# Substitutions in a minibinder against Mycoavidus TonB

The target was the TonB protein from Mycoavidus.

Target sequence: MTTHTIEPSSPPNIAQPNCLLNPPTYPPLSRRREETGTVLISIMIDKHGTIESATIKQSSGFKHLDQAAREAALSSQCRPWLKNGQPIRTTSDIPFIFKLEG

Starting minibinder sequence: SKSAKQLMVQNFGDGYEIQVVVDGKQKYVLPNITEEEAEELVKAFLKGFKEFEKLYKKIKEKQ

Every structure and binding outcome described here was computed, and none was measured.

Round 1. The predicted change in binding for A4L was a decrease, so the starting design remained the parent, the best design so far. Ala4, on the binder's first strand, had rested against the target's Tyr26. With leucine there, the binder could not be placed reliably on the target, which suggested that a space suited to a methyl group did not readily take a larger side chain.

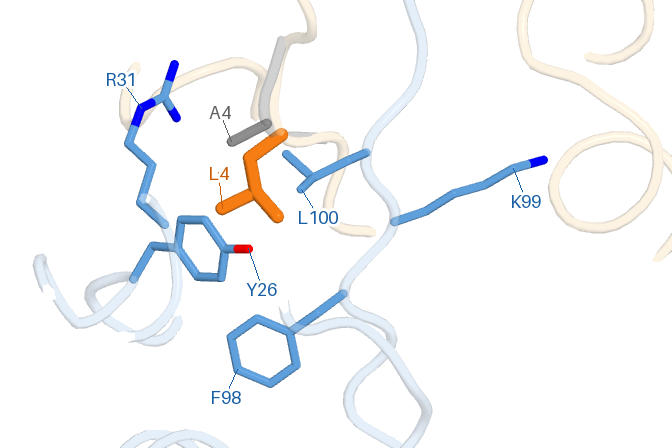
A4L is shown with the old side chain in gray, the new one in orange and target residues, including Tyr26, Arg31 and Leu100, in blue. Here and below, any dashes link polar atoms that lie close in one sampled model; a bond that most other predictions lack is treated as absent in the text.

Round 2. The computed verdict on Q19P with F49I was reduced binding, and the pair was dropped. Gln19, on the binder's second strand, had only grazed the target's Leu21, while the backbone of Phe49, in the second helix, had hydrogen-bonded to the target's Glu101. No dependable bound structure emerged. Proline often disrupts a strand, but either substitution could have been responsible.

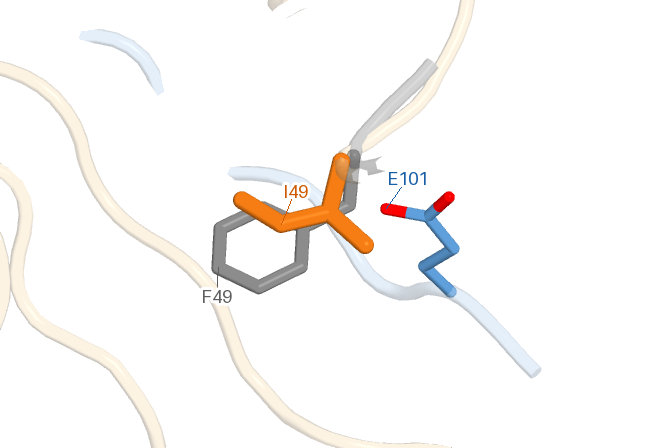
F49I is shown beside the target's Glu101.

Round 3. The thing to know about K2E with F49V was that it greatly weakened the predicted interaction. The binder's Lys2, in the loop before the first strand, had formed a salt bridge with the target's Glu34 and lain against its Leu100 and Glu101. Reversing that charge plausibly turned attraction into repulsion. However, the new contacts were uncertain and the binder's Phe49 had changed too, so the cause stayed open. Neither substitution was kept.

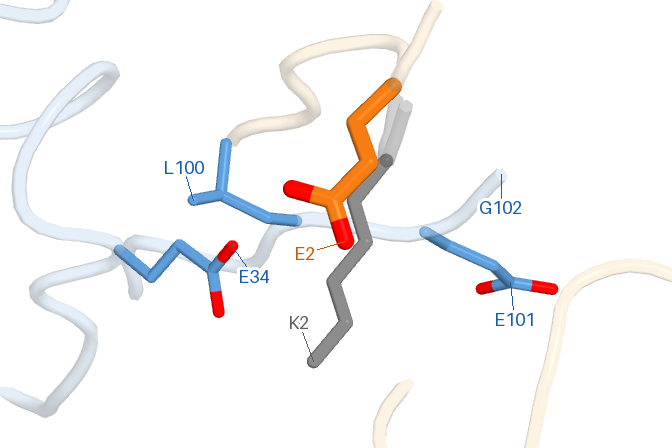
K2E is shown with the target's Glu34, Leu100, Glu101 and Gly102.

Round 4. Carrying Q6Y, the modelled complex appeared far less stable than the parent's, and glutamine stayed. Gln6, on the binder's first strand, had hydrogen-bonded to the backbone of the target's Pro24 while fitting against its Tyr26 and Phe98. The variant had no convincing bound arrangement, perhaps because a rigid tyrosine ring was too bulky for the space beside those aromatic residues.

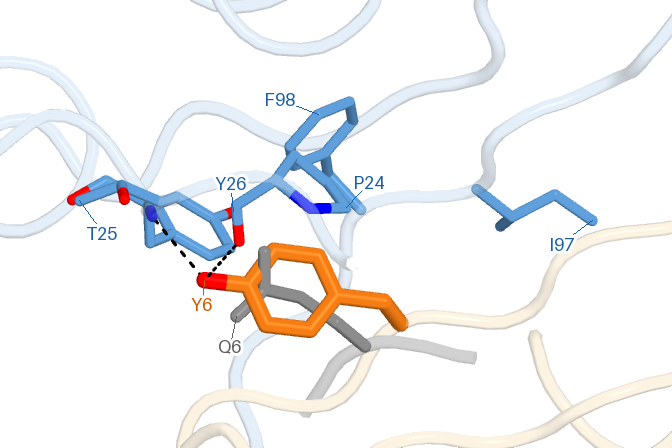
Q6Y is shown among target residues including Pro24, Tyr26 and Phe98.

Round 5. For Q6R, the predicted change in binding was a large decrease, so the parent stood. The glutamine's contacts with the target's Pro24, Tyr26 and Phe98 gave way to a complex too uncertain to interpret. Arginine is long and its charge is costly to shield from water, both likely drawbacks in this mostly nonpolar site.

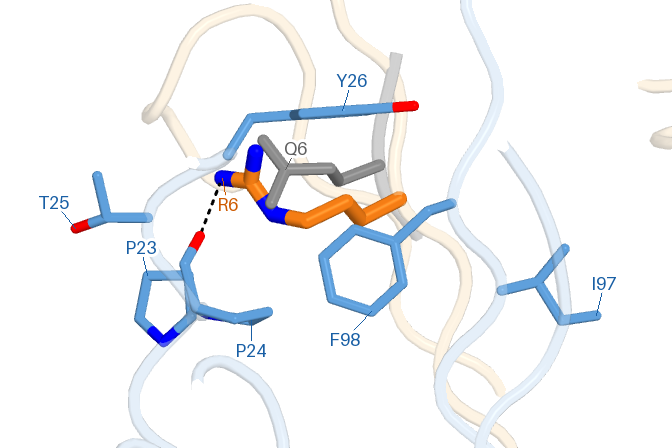
Q6R is shown with target residues including Pro23, Pro24, Tyr26 and Phe98.

Round 6. The verdict on K5P was sharply reduced predicted binding, and it was discarded. The binder's Lys5 had paired backbone to backbone with the target's Lys99, and had also touched its Glu101 and hydrogen-bonded to that residue's backbone. Proline lacks an amide hydrogen and restricts the main chain, so it probably spoiled the pairing between the two strands, although no trustworthy structure was available to show this.

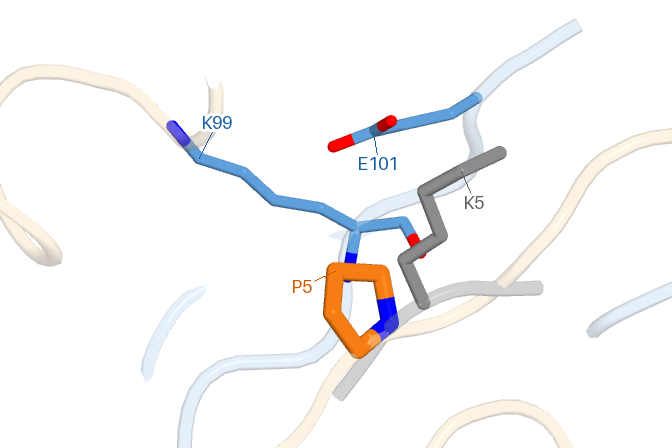
K5P is shown with the target's Lys99 and Glu101.

Round 7. Together, S3E and F45E greatly weakened the modelled interaction, and neither was retained. Ser3, on the binder's first strand, had shared a backbone hydrogen bond with the target's Glu101. Phe45, in the first helix, had leaned on the target's Ile97 and Lys99, bonding to the latter through its own backbone. The variant's placement was unresolved. A charge in place of the ring may have removed useful nonpolar contact, but that effect was not isolated.

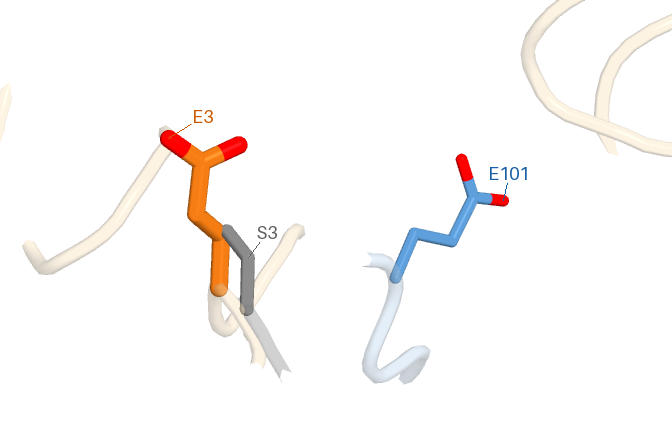
S3E is shown beside the target's Glu101.

Round 8. Carrying Q6E, the computed complex appeared about as stable as the parent's, so Gln6 was retained. The binder's Glu6 sat against the target's Pro24, Tyr26 and Phe98, and its hydrogen bond went to the backbone of Tyr26 instead of Pro24. Glutamate has nearly the shape of glutamine, which suggested that the site could tolerate a charge if the side chain fitted and found a polar partner.

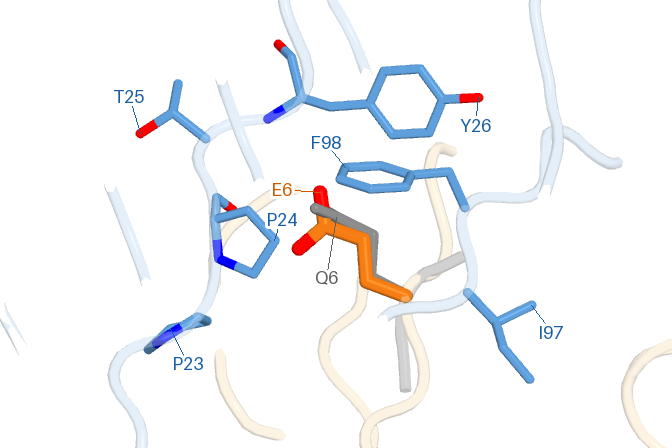
Q6E is shown with target residues including Pro24, Thr25, Tyr26 and Phe98.

Round 9. The computed change in binding for A4V was a large decrease, and alanine stayed. The binder's Ala4 had touched the target's Tyr26, whereas the valine variant found no clear position on the target. Valine fared worse than the larger leucine had, so volume alone was an incomplete explanation. Branching right next to the backbone may have been especially awkward in a tight space.

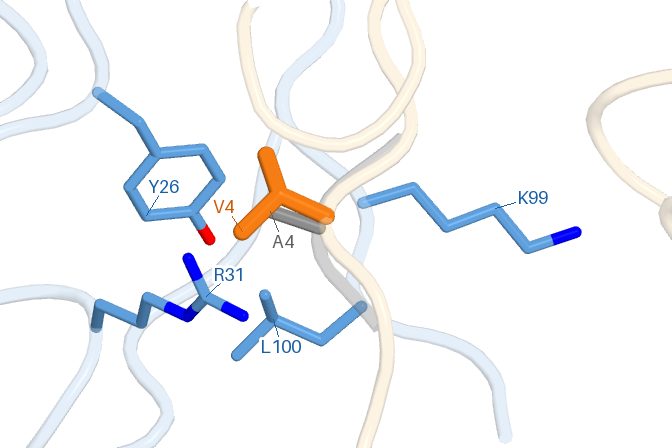
A4V is shown with the target's Tyr26, Arg31, Lys99 and Leu100.

Round 10. The verdict on S3R with K5L was improved predicted binding, and this design became the parent. The binder's Arg3 and Leu5 preserved the backbone pairing with the target's Glu101 and Lys99, respectively. Leu5 gave up the lysine's hydrogen bond to Glu101 but lay against both target residues, whose side chains have nonpolar stems that could suit leucine. Farther along, the binder's Gln10 gained a hydrogen bond to the backbone of the target's Cys19, and the binder's Phe12 met the target's Asn18. This round alone could not divide the credit.

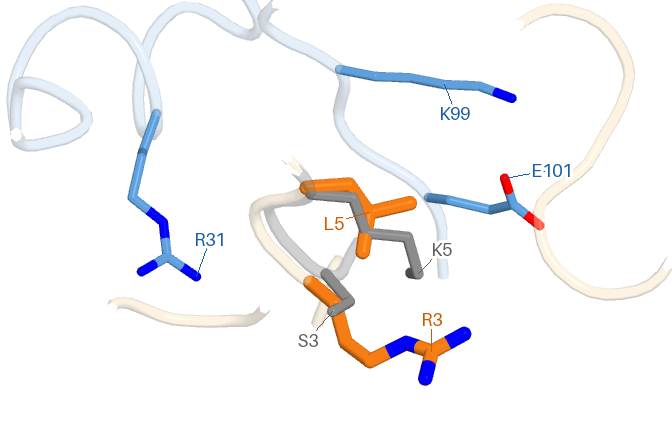
K5L and S3R are shown with the target's Arg31, Lys99 and Glu101.

Round 11. The thing to know about L46P was that it severely weakened the predicted interaction, so it was not adopted. The backbone of Leu46, in the binder's first helix, had hydrogen-bonded to the target's Lys99. Pro46 scarcely reached that lysine, and the neighbouring Phe45 lost its own backbone bond to it. Proline probably distorted the part of the helix that presented these backbone groups.

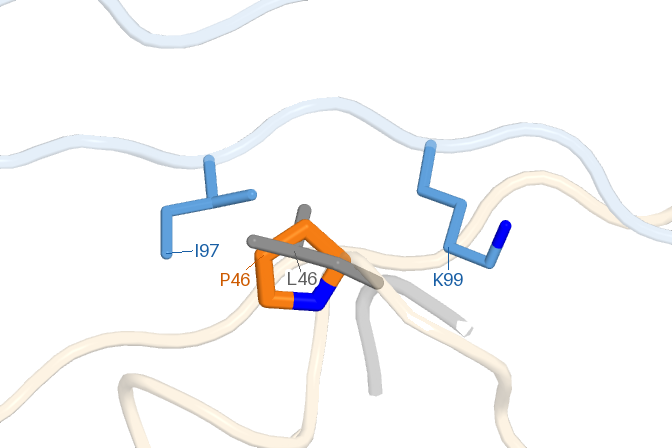
L46P is shown with the target's Ile97 and Lys99.

Round 12. Carrying V9L, the modelled complex appeared far more stable than the parent's, and the substitution was carried forward. On the binder's first strand, both Val9 and Leu9 made only glancing contact with the target's Pro95. The contacts therefore did not explain the gain.

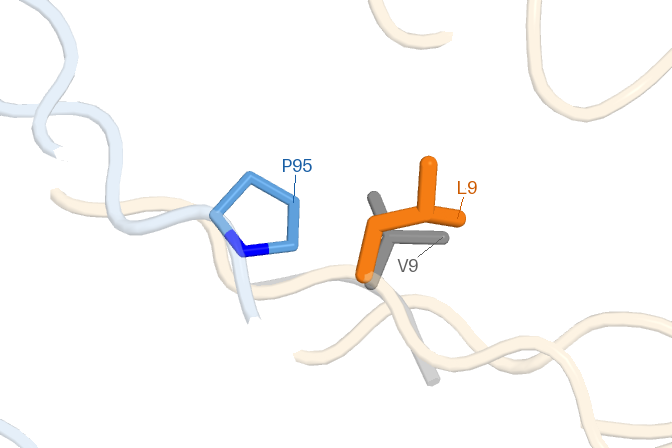
V9L is shown beside the target's Pro95.

Round 13. For D23W with F49K, the predicted change in binding was a large decrease, and both were dropped. Asp23, in a binder loop, had formed a salt bridge with the target's Arg31, which tryptophan hardly touched. The binder's Lys2 and Ala4 also lost contacts with Arg31, and its Phe45 lost the backbone bond to the target's Lys99. The binder's Lys49 kept the backbone bond to the target's Glu101, with which Arg3 gained a salt bridge. The losses around Arg31 offered a plausible cause, though F49K could have contributed.

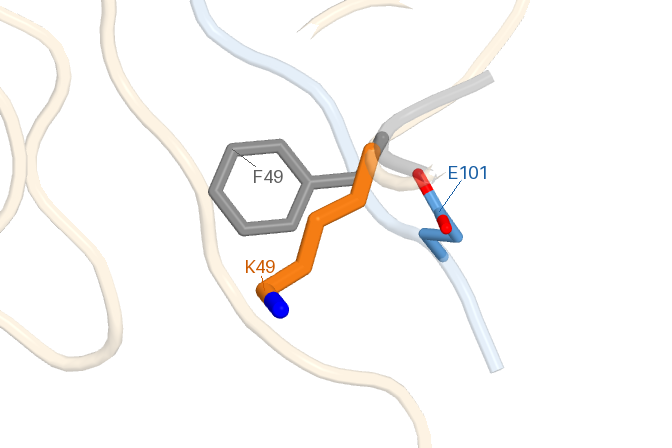
F49K is shown with the target's Glu101.

Round 14. The computed verdict on V21A with F45L was greatly reduced binding, leaving the parent in place. Ala21, on the binder's second strand, still met the target's Pro23 as valine had. The binder's Leu45, however, lost the phenylalanine's contact with the target's Ile97 and only brushed its Lys99, without the backbone bond. New contacts from the binder's Gln6 and Phe49 to the target's Pro24 and Glu101, respectively, did not compensate. This pointed toward the missing ring without excluding a cost from V21A.

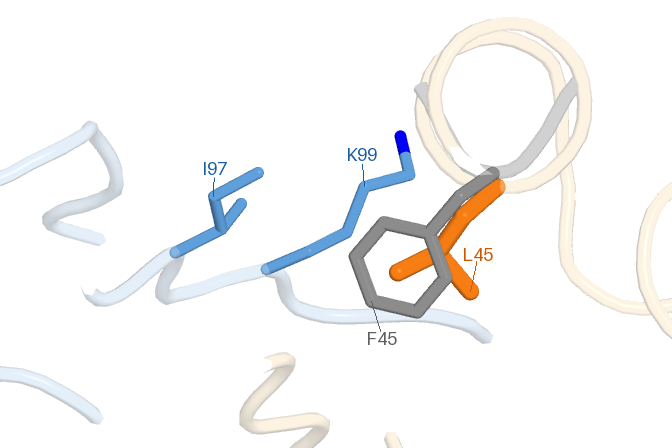
F45L is shown with the target's Ile97 and Lys99.

Round 15. The reversion R3S weakened the predicted interaction, so arginine stayed. At binder position 3, both residues made the same backbone hydrogen bond with the target's Glu101, leaving the difference unexplained by contacts. The comparison did isolate a benefit from Arg3 in this parent, possibly an electrostatic attraction to that glutamate.

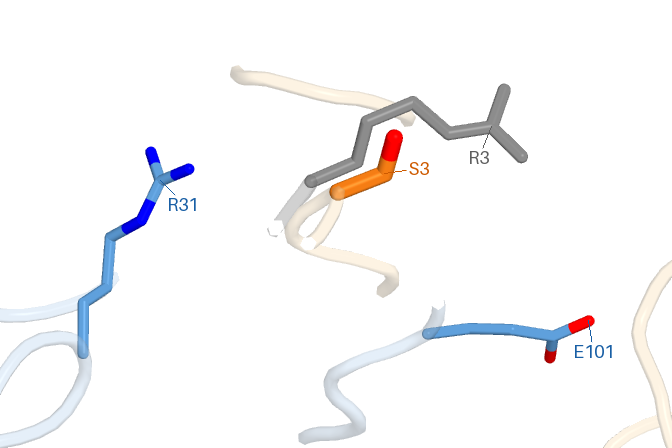
R3S is shown with the target's Arg31 and Glu101.

Round 16. Carrying Q6I, the computed complex appeared more stable than the parent's, and this variant became the new parent. The binder's Ile6 gave up the glutamine's hydrogen bond and nestled against the target's Pro24, Tyr26 and Phe98. Taken with tyrosine, arginine and glutamate, this suggested that the site accepted medium-sized side chains, and that a good nonpolar fit could outweigh a hydrogen bond.

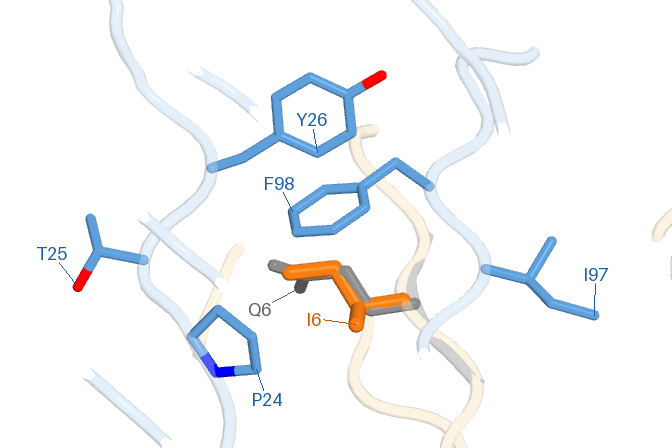
Q6I is shown among target residues including Pro24, Tyr26 and Phe98.

Round 17. For L5M, there was essentially no predicted change in binding, and leucine was kept. The binder's Met5 preserved the leucine's backbone pairing and side-chain contact with the target's Lys99. It also reached the target's Glu101, while the binder's Phe45 lost its backbone bond to Lys99. These differences may have offset each other, and either nonpolar side chain seemed acceptable.

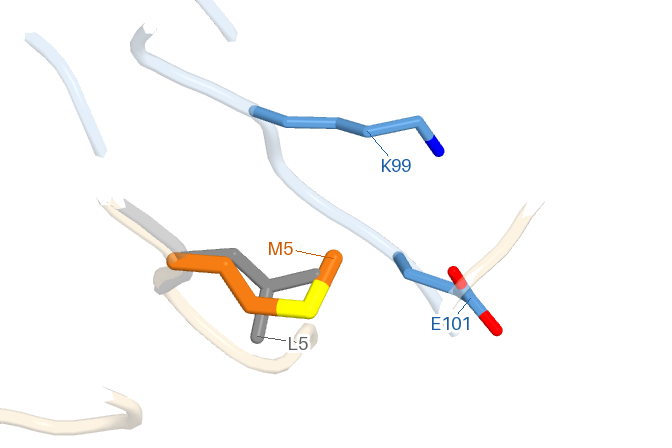
L5M is shown with the target's Lys99 and Glu101.

The best design overall carried S3R, K5L, Q6I and V9L, all on the first strand. It was predicted to bind far better than the starting design, and its interface was modelled with confidence.

Final sequence: SKRALILMLQNFGDGYEIQVVVDGKQKYVLPNITEEEAEELVKAFLKGFKEFEKLYKKIKEKQ

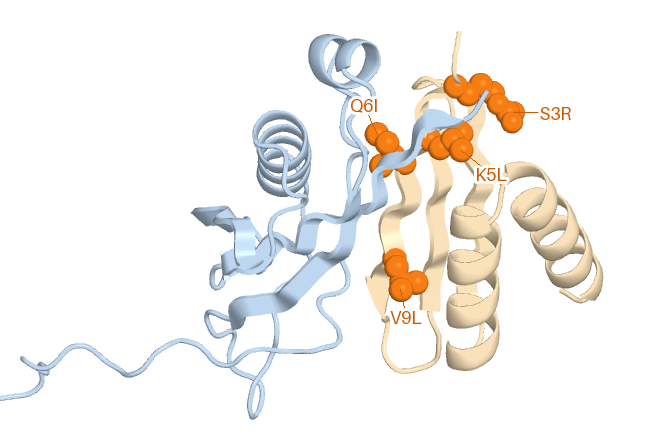
The whole final complex is shown with the target in pale blue, the binder in pale orange and the side chains that differ from the start as orange spheres.

The predictions favored a binder whose first strand paired with the target's strand, joining the backbones of binder positions 3, 5 and 7 to the target's Glu101, Lys99 and Ile97. Along that binder strand they preferred arginine at 3, a small alanine at 4 and isoleucine at 6, the last against the target's Pro24, Tyr26 and Phe98. Leucine and methionine served about equally at 5, and leucine at 9 helped greatly for no evident reason. The binder's Met8 and Gln10, never varied, extended the interface toward the target's Phe96 and Cys19.

With less certainty, because the evidence came from paired substitutions, the predictions favored keeping the binder's positive Lys2 opposite the target's Glu34, its negative Asp23 opposite the target's Arg31, and its aromatic Phe45 against the target's Ile97 and Lys99. They disfavored valine or leucine at binder position 4, long or bulky side chains at 6, and proline at 5 or 46, where the binder's backbone itself bonded to the target.